The target is a MarR family winged helix-turn-helix transcriptional regulator from Akkermansia muciniphila.

Target sequence: MSKESVNIHVNNYCQLRDKQYAVYTEYARKHGLTTKELFILDIIYFAQDGCTQAGICERLSATKQTVSAAIKKFWKLGYLSFEESKTDRRIRLIRFTAAGKEYVERIIPLPRRRKTTPWRN

Starting nanobody (VHH), numbered sequentially along the chain: QVQLVETGGGLVQAGGSLRLSCVASGGVLSILRVGWFRQAPGKERDFVAGISLLTGLTYYQDSVKGRFTISRDNAKNTVYLQMNSLKPEDTAVYYCKAYLLRPSPYDDDYDVWGRGTLVTVSS

Here is the predicted structure of the unmutated complex.
Amino acid sequence: MSKESVNIHVNNYCQLRDKQYAVYTEYARKHGLTTKELFILDIIYFAQDGCTQAGICERLSATKQTVSAAIKKFWKLGYLSFEESKTDRRIRLIRFTAAGKEYVERIIPLPRRRKTTPWRN
Amino acid sequence: QVQLVETGGGLVQAGGSLRLSCVASGGVLSILRVGWFRQAPGKERDFVAGISLLTGLTYYQDSVKGRFTISRDNAKNTVYLQMNSLKPEDTAVYYCKAYLLRPSPYDDDYDVWGRGTLVTVSS
């Protein structure tokens, strides 16, 4: 594969990413969020084994200060709680409260398990 | 607007592997998330795996964790489900679902389903 062919593919990919990022930024704005706040909510909600601040910083390449500010904001709103990891008690996991789940589900809907069919034959 | 097409289903022996593809077309920039679901005969449609297009984060039903891997190729507008160590219990029609950006928090009609692809795992 030639250098020119590779450069064309890379440029097309970057343009697609820029357009998609702009769409996400406008979406975040409509919900009163920064783009990073939207992404932080997404990570907290979908992290199956719990979510740490360090993990959020790494995934988003964001500073501790930026991530900490967003977490504090959502915690003050009553949306987040913290618990110790079962495997390492020095690690604190971030989770949504019931109120936080309700809030984020209006913004970032989950793939749901189908609700159990009511008992009826 | 958005359309999804699943491919890659078929017959495979227990312990084998398959890769499913979900190809999206239309207004694909509005997709927030893609999920895979499956429906076994006589059963309800159940969640299998999902991927956020915001962050790339993946999540799985416990019964498939470690055996199935969801991934994406944004340049091809395709999401994959790699299924390894298949069991007869994995036999189902597999559907992909796209979750779209909602212009209003009260708008529920923005999710799109594919037509499904049959996976049969023989013992």
């Amino acid at each position: 594969m030639s250098k020119e062919s590779v450069n064309i593919h890379v440029n097309n990919y970057c343009q697609l990413r820029d357009k998609q990022y702009a769409v996400y930024t406008e979406y975040a704005r409509k919900h009163g969020l920064t783009t990073k706040e939207l992404f932080i909510l997404d990570i907290i909600y979908f992290a199956q084994d719990g979510c740490t601040q360090a993990g959020i910083c790494e995934r988003l390449s964001a500073t501790k200060q930026t991530v900490s500010a967003a977490i504090k904001k959502f915690w003050k709103l009553g949306y987040l709680s913290f618990e110790e990891s079962k495997t390492d008690r020095r690690i604190r996991l971030i989770r949504f409260t019931a109120a936080g789940k309700e809030y984020v589900e209006r913004i970032i809907p989950l793939p749901r398990r189908r609700k159990t069919t009511p008992w009826r034959n | 607007q958005v359309q999804l097409v699943e491919t890659g289903g078929g017959l495979v022996q227990a312990g084998g592997s398959l890769r499913l593809s979900c190809v999206a077309s239309g207004g694909v920039l509005s997709i927030l998330r893609v999920g895979w679901f499956r429906q076994a005969p006589g059963k309800e449609r159940d969640f299998v795996a999902g991927i956020s297009l915001l962050t790339g984060l993946t999540y799985y039903q416990d019964s498939v964790k470690g055996r199935f891997t969801i991934s994406r190729d944004n340049a091809k507008n395709t999401v994959y489900l790699q299924m390894n160590s298949l069991k007869p219990e994995d036999t189902a029609v597999y559907y992909c679902k796209a979750y779209l950006l909602r212009p209003s928090p009260y708008d529920d009609d923005y999710d799109v389903w594919g037509r499904g692809t049959l996976v049969t795992v023989s013992s």

All structures and binding outcomes here are computed predictions, not experimental measurements.

The predicted effect on affinity of changing binder Tyr99 to Glu is negligible. This CDR3 tyrosine rests against target Leu110 and Pro111, whereas glutamate only grazes the target's Pro109. The ring's contacts appear dispensable in the starting design, which remains the current lead.

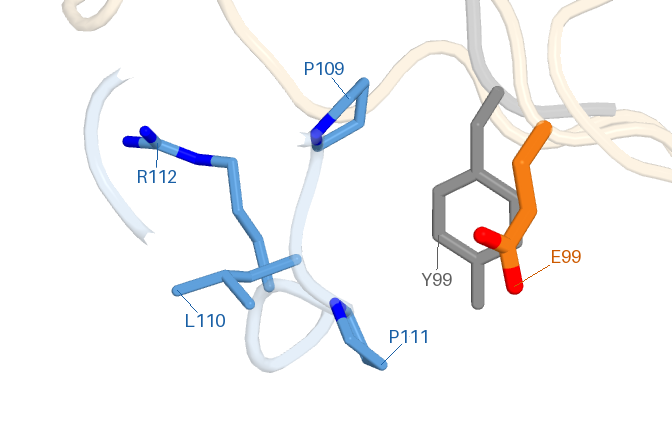
Tyr99 to Glu beside target Pro109, Leu110, Pro111 and Arg112, with the old side chain gray, the new one orange and the target blue. Throughout, dashed lines are the polar contacts of just the one model drawn; the discussion ignores those that don't recur across predictions.

Once Leu53 to Val is introduced in CDR2, the modelled interaction persists essentially unaltered. Leucine's backbone hydrogen-bonds to target Tyr24, while valine just brushes target Gln20 and Tyr24. A new backbone hydrogen bond from binder Gly56 to target Arg59 may compensate. Leu53 stays.

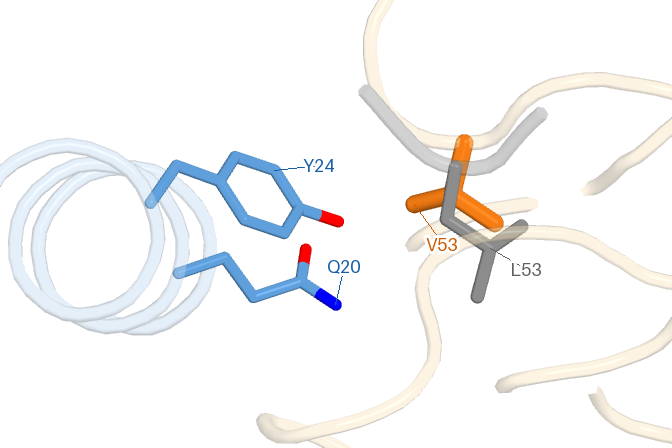
Leu53 to Val with target Gln20 and Tyr24.

Leu101 to Glu, in CDR3, is predicted to bind far more loosely than the current lead. Leucine lies against target Tyr27, and with glutamate the binder has no reliable placement on the target. A charged group probably makes a poor partner for that aromatic ring, though there are no dependable contacts to confirm it.

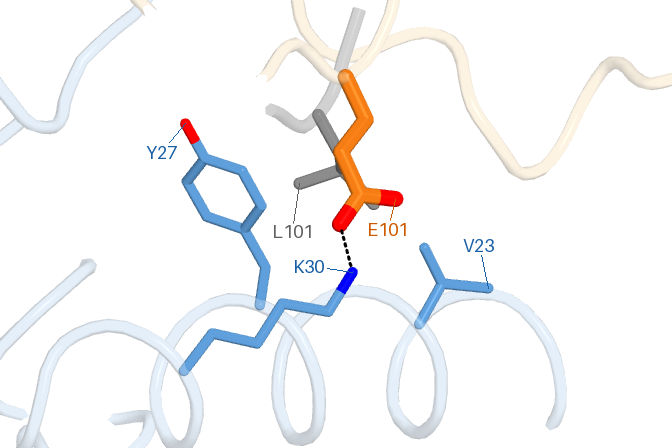
Leu101 to Glu with target Val23, Tyr27 and Lys30.

Changing binder Arg33 to Glu sharply lowers predicted affinity. This CDR1 arginine packs against target Phe46 and Pro111 and hydrogen-bonds to the backbone of target Pro109. The mutant's binding position is uncertain, but glutamate is shorter and cannot donate that bond, which may explain the loss.

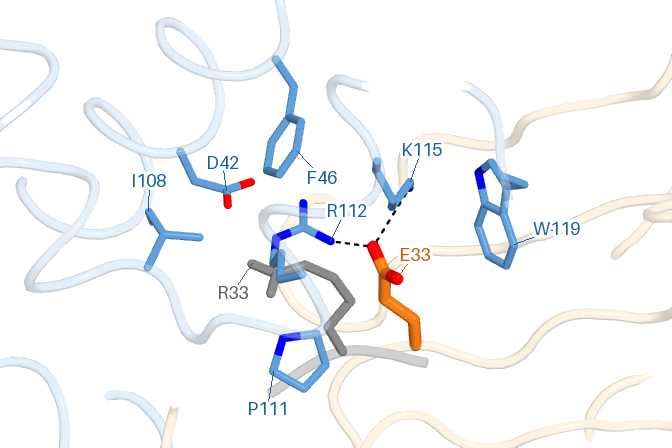
Arg33 to Glu amid target residues including Asp42, Phe46 and Pro111.

Swap Gly56 to Phe in CDR2 and the nanobody ends up a much stronger binder in the prediction. Glycine hardly reaches target Arg59, whereas phenylalanine lies against target Arg17. Binder Leu32 also gains packing with target Tyr24 and Tyr27, and binder Asn74 with target Tyr13. Aromatic rings pair well with arginine, and this one plausibly helps seat the neighboring loops. The mutant becomes the current lead.

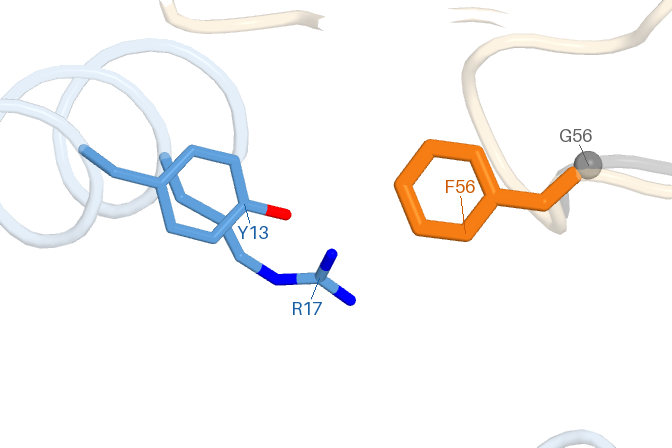
Gly56 to Phe with target Tyr13 and Arg17.

The expected effect of Leu57 to Asn, also in CDR2, is strongly detrimental. Leucine fits against target Ile43, Phe46 and Arg59. Asparagine keeps the Phe46 contact and hydrogen-bonds to Arg59, but loses Ile43. The new bond seems a poor exchange for nonpolar packing, even with binder Arg33 now touching target Pro111.

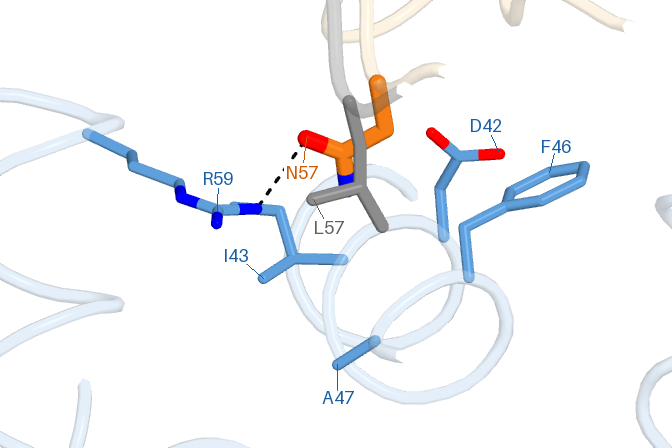
Leu57 to Asn with target Asp42, Ile43, Phe46, Ala47 and Arg59.

With Arg102 to Trp in CDR3, the computed interaction weakens. The side chain leaves target Pro109 for target Val23. Binder Leu32 gives up target Tyr24 and Tyr27 for Ile108, and binder Tyr99 loses Pro109. Other contacts form, including a hydrogen bond from binder Asn74 to target Gln20, but the bulky ring appears to disturb more than it adds.

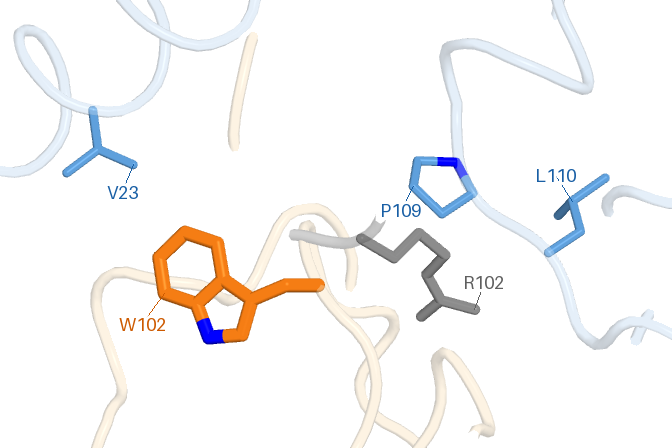
Arg102 to Trp with target Val23, Pro109 and Leu110.

Tyr99 to Met probably binds more loosely than the current lead, according to the model. In this lead the tyrosine sits on target Pro109, and methionine meets target Pro111 instead. Since glutamate was tolerated here in the starting design, the contacts offer no simple explanation.

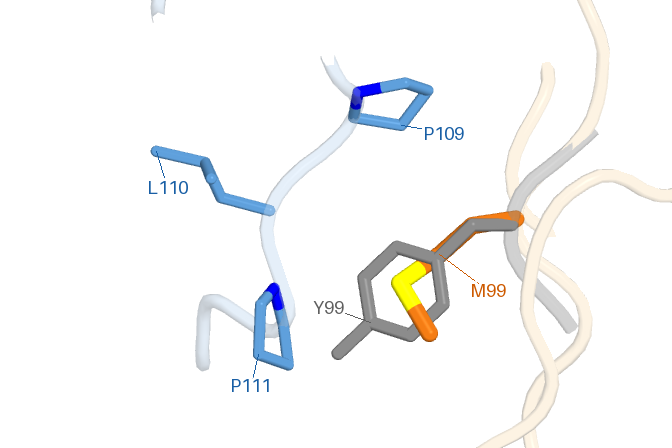
Tyr99 to Met with target Pro109, Leu110 and Pro111.

Changing Asp108 to His in CDR3 lowers predicted affinity. Aspartate forms a salt bridge with target Arg112, while histidine finds no lasting partner. The binder shifts, its Leu32 leaving target Pro109 as its Leu29 and Ser52 pick up target Val23 and Phe46. Either the lost charge pair or the repositioning could be responsible.

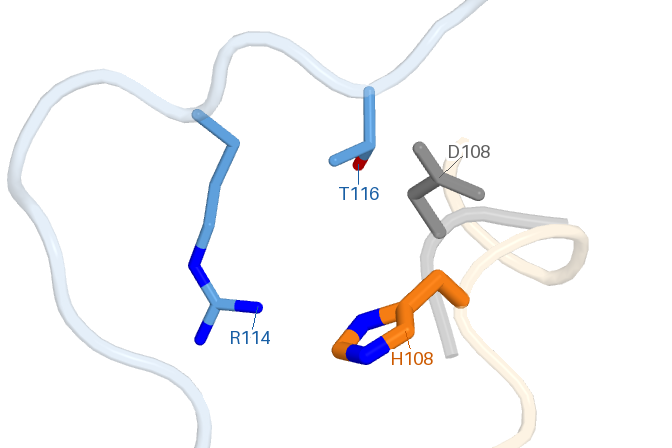
Asp108 to His near target Arg114 and Thr116, with the old binder superimposed on the new pose.

Swap Leu57 to Ile and the result is a stronger predicted binder. Isoleucine keeps target Ile43, Phe46 and Arg59 and adds Ala47, although binder Tyr99 slips off target Pro109. Taken with the asparagine mutant, this suggests a patch that favors a closely fitting hydrophobic side chain. The current lead now carries Phe56 and Ile57.

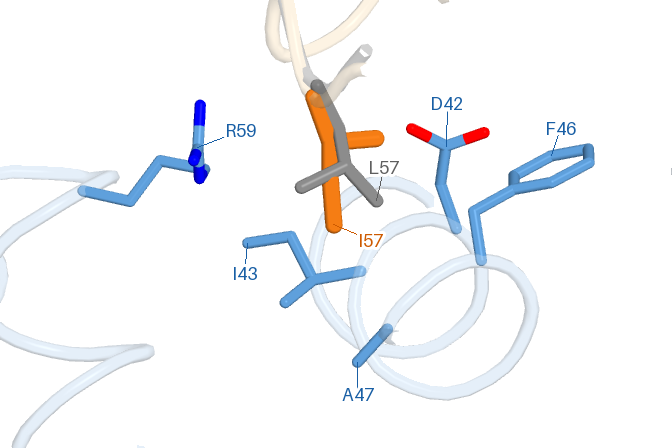
Leu57 to Ile with target Asp42, Ile43, Phe46, Ala47 and Arg59.

The modelled effect of Leu101 to Arg is highly detrimental. Arginine keeps target Tyr27 and also reaches Val23. Elsewhere, binder Glu44 forms a salt bridge with target Arg120, and binder Asn74 a hydrogen bond to target Tyr13. These gains do not explain the outcome, but the cost of either charge at 101 suggests that the site prefers a nonpolar residue.

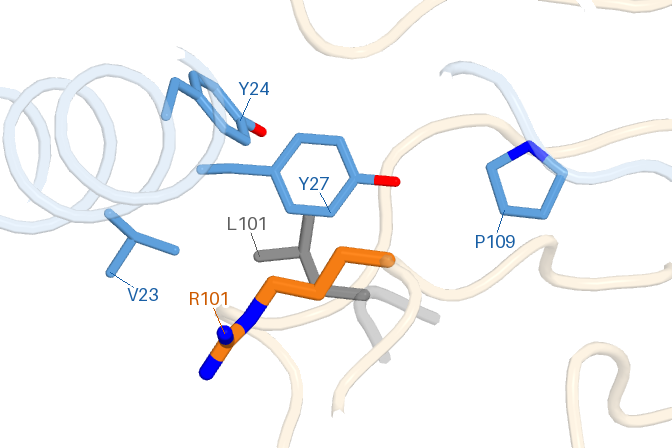
Leu101 to Arg with target Val23, Tyr24, Tyr27 and Pro109.

Once Leu54 to Ile is introduced in CDR2, the predicted interaction weakens greatly. Leucine nestles among target Tyr24, Leu38, Phe39 and Asp42, with its backbone hydrogen-bonded to target Arg17. Isoleucine retains only Tyr24 and Phe39. The binder moves and forms other contacts, including a salt bridge from its Arg33 to target Asp42. Branching next to the backbone probably suits this pocket poorly.

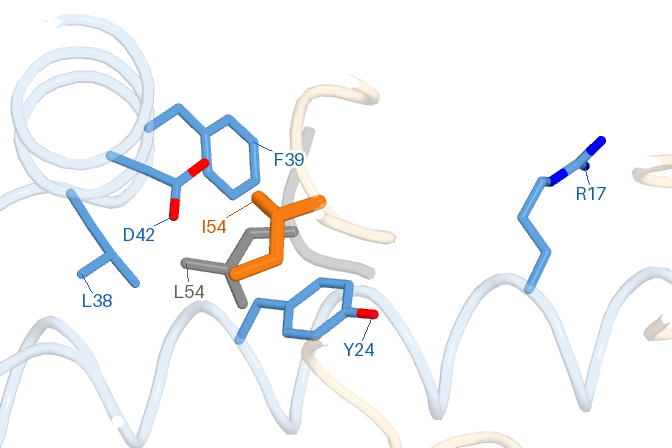
Leu54 to Ile with target Arg17, Tyr24, Leu38, Phe39 and Asp42.

Leu32 to Lys, in CDR1, is expected to bind more loosely than the current lead. Leucine spans target Tyr27 and Pro109, but lysine holds only Pro109, and binder Leu29 loses target Gln20. A charged tip likely serves this largely nonpolar surface less well.

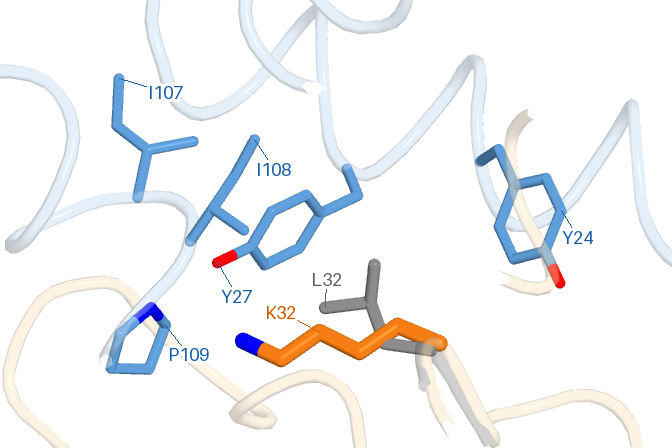
Leu32 to Lys with target Tyr24, Tyr27, Ile107, Ile108 and Pro109.

Changing Tyr59 to Phe in CDR2 leaves predicted affinity about the same. Both rings lie against target Phe46 and Gln48, so the hydroxyl appears to contribute little. The current lead keeps tyrosine.

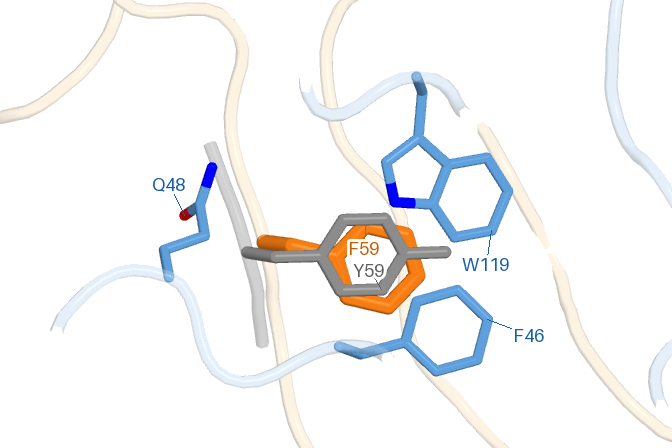
Tyr59 to Phe with target Phe46, Gln48 and Trp119.

Swap Leu54 to Met and the binder ends up stronger in the model. Methionine preserves the packing against target Tyr24, Leu38, Phe39 and Asp42, along with the backbone bond to Arg17. The unchanged partners do not explain the gain, but a flexible, unbranched chain may settle into the pocket better than leucine, and far better than isoleucine. Met54 joins the current lead.

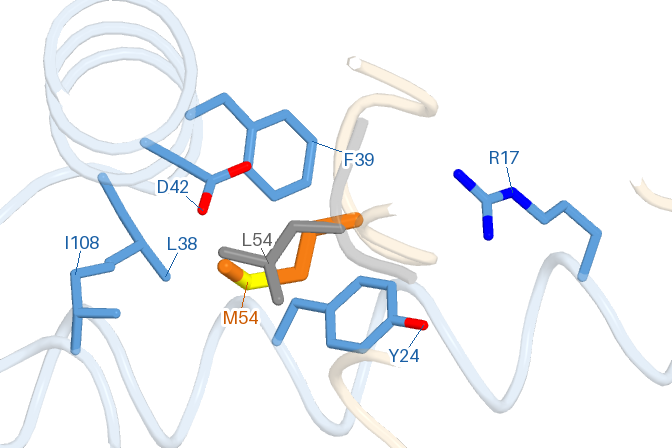
Leu54 to Met with target Arg17, Tyr24, Leu38, Phe39, Asp42 and Ile108.

Little effect on affinity is expected from Asp108 to Glu. In this lead the aspartate has no persistent contact with the target, and the longer glutamate only skims target Arg112. The substitution keeps the charge, seems to add little and is not carried forward.

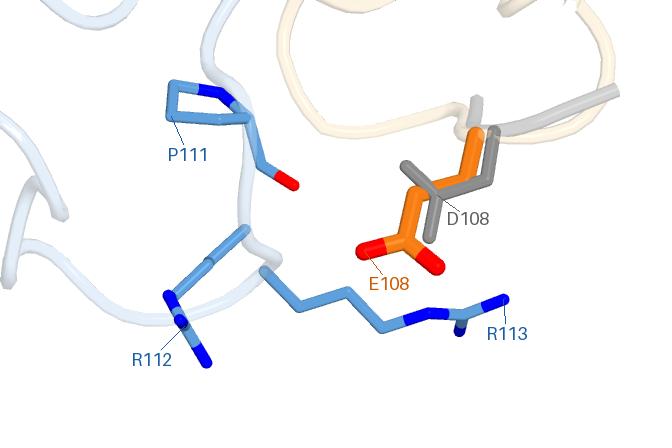
Asp108 to Glu with target Pro111, Arg112 and Arg113.

The best design overall combines Gly56 to Phe, Leu57 to Ile and Leu54 to Met. It is predicted to bind far better than the starting nanobody, with a confidently modelled interface.

Final sequence: QVQLVETGGGLVQAGGSLRLSCVASGGVLSILRVGWFRQAPGKERDFVAGISLMTFITYYQDSVKGRFTISRDNAKNTVYLQMNSLKPEDTAVYYCKAYLLRPSPYDDDYDVWGRGTLVTVSS

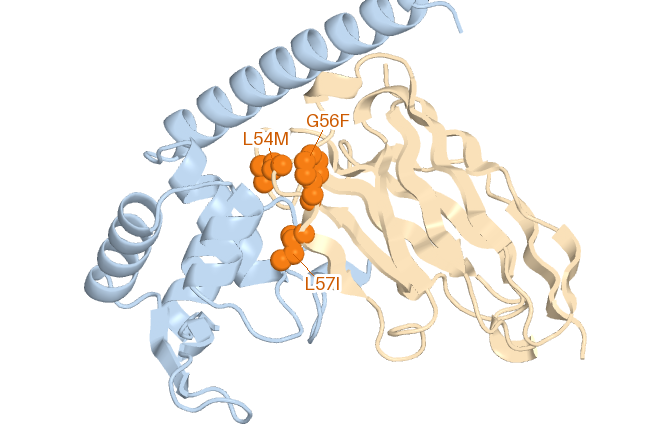
The final complex, with the target pale blue, the binder pale orange and side chains that differ from the start as orange spheres.

For this target, the predictions favor a CDR2 with well-fitted hydrophobic side chains: flexible methionine at 54 among target Tyr24, Leu38, Phe39 and Asp42, an aromatic ring at 56 against target Arg17, and isoleucine at 57 on target Ile43, Phe46 and Ala47. Binder Ser52 and Thr55, which were not varied, add hydrogen bonds to target Asp42. Outside CDR2, the predictions favor leucines at 32 and 101 against target Tyr27, arginine at 33 bonding to the backbone of target Pro109, and arginine at 102 packing against that proline.

Either tyrosine or phenylalanine serves at binder position 59, either leucine or valine at 53, and either acidic residue at 108, while results at 99 are mixed. The predictions argue against charge at 101, lysine at 32, charge reversal at 33, isoleucine at 54, polar asparagine at 57, bulky tryptophan at 102 and histidine at 108.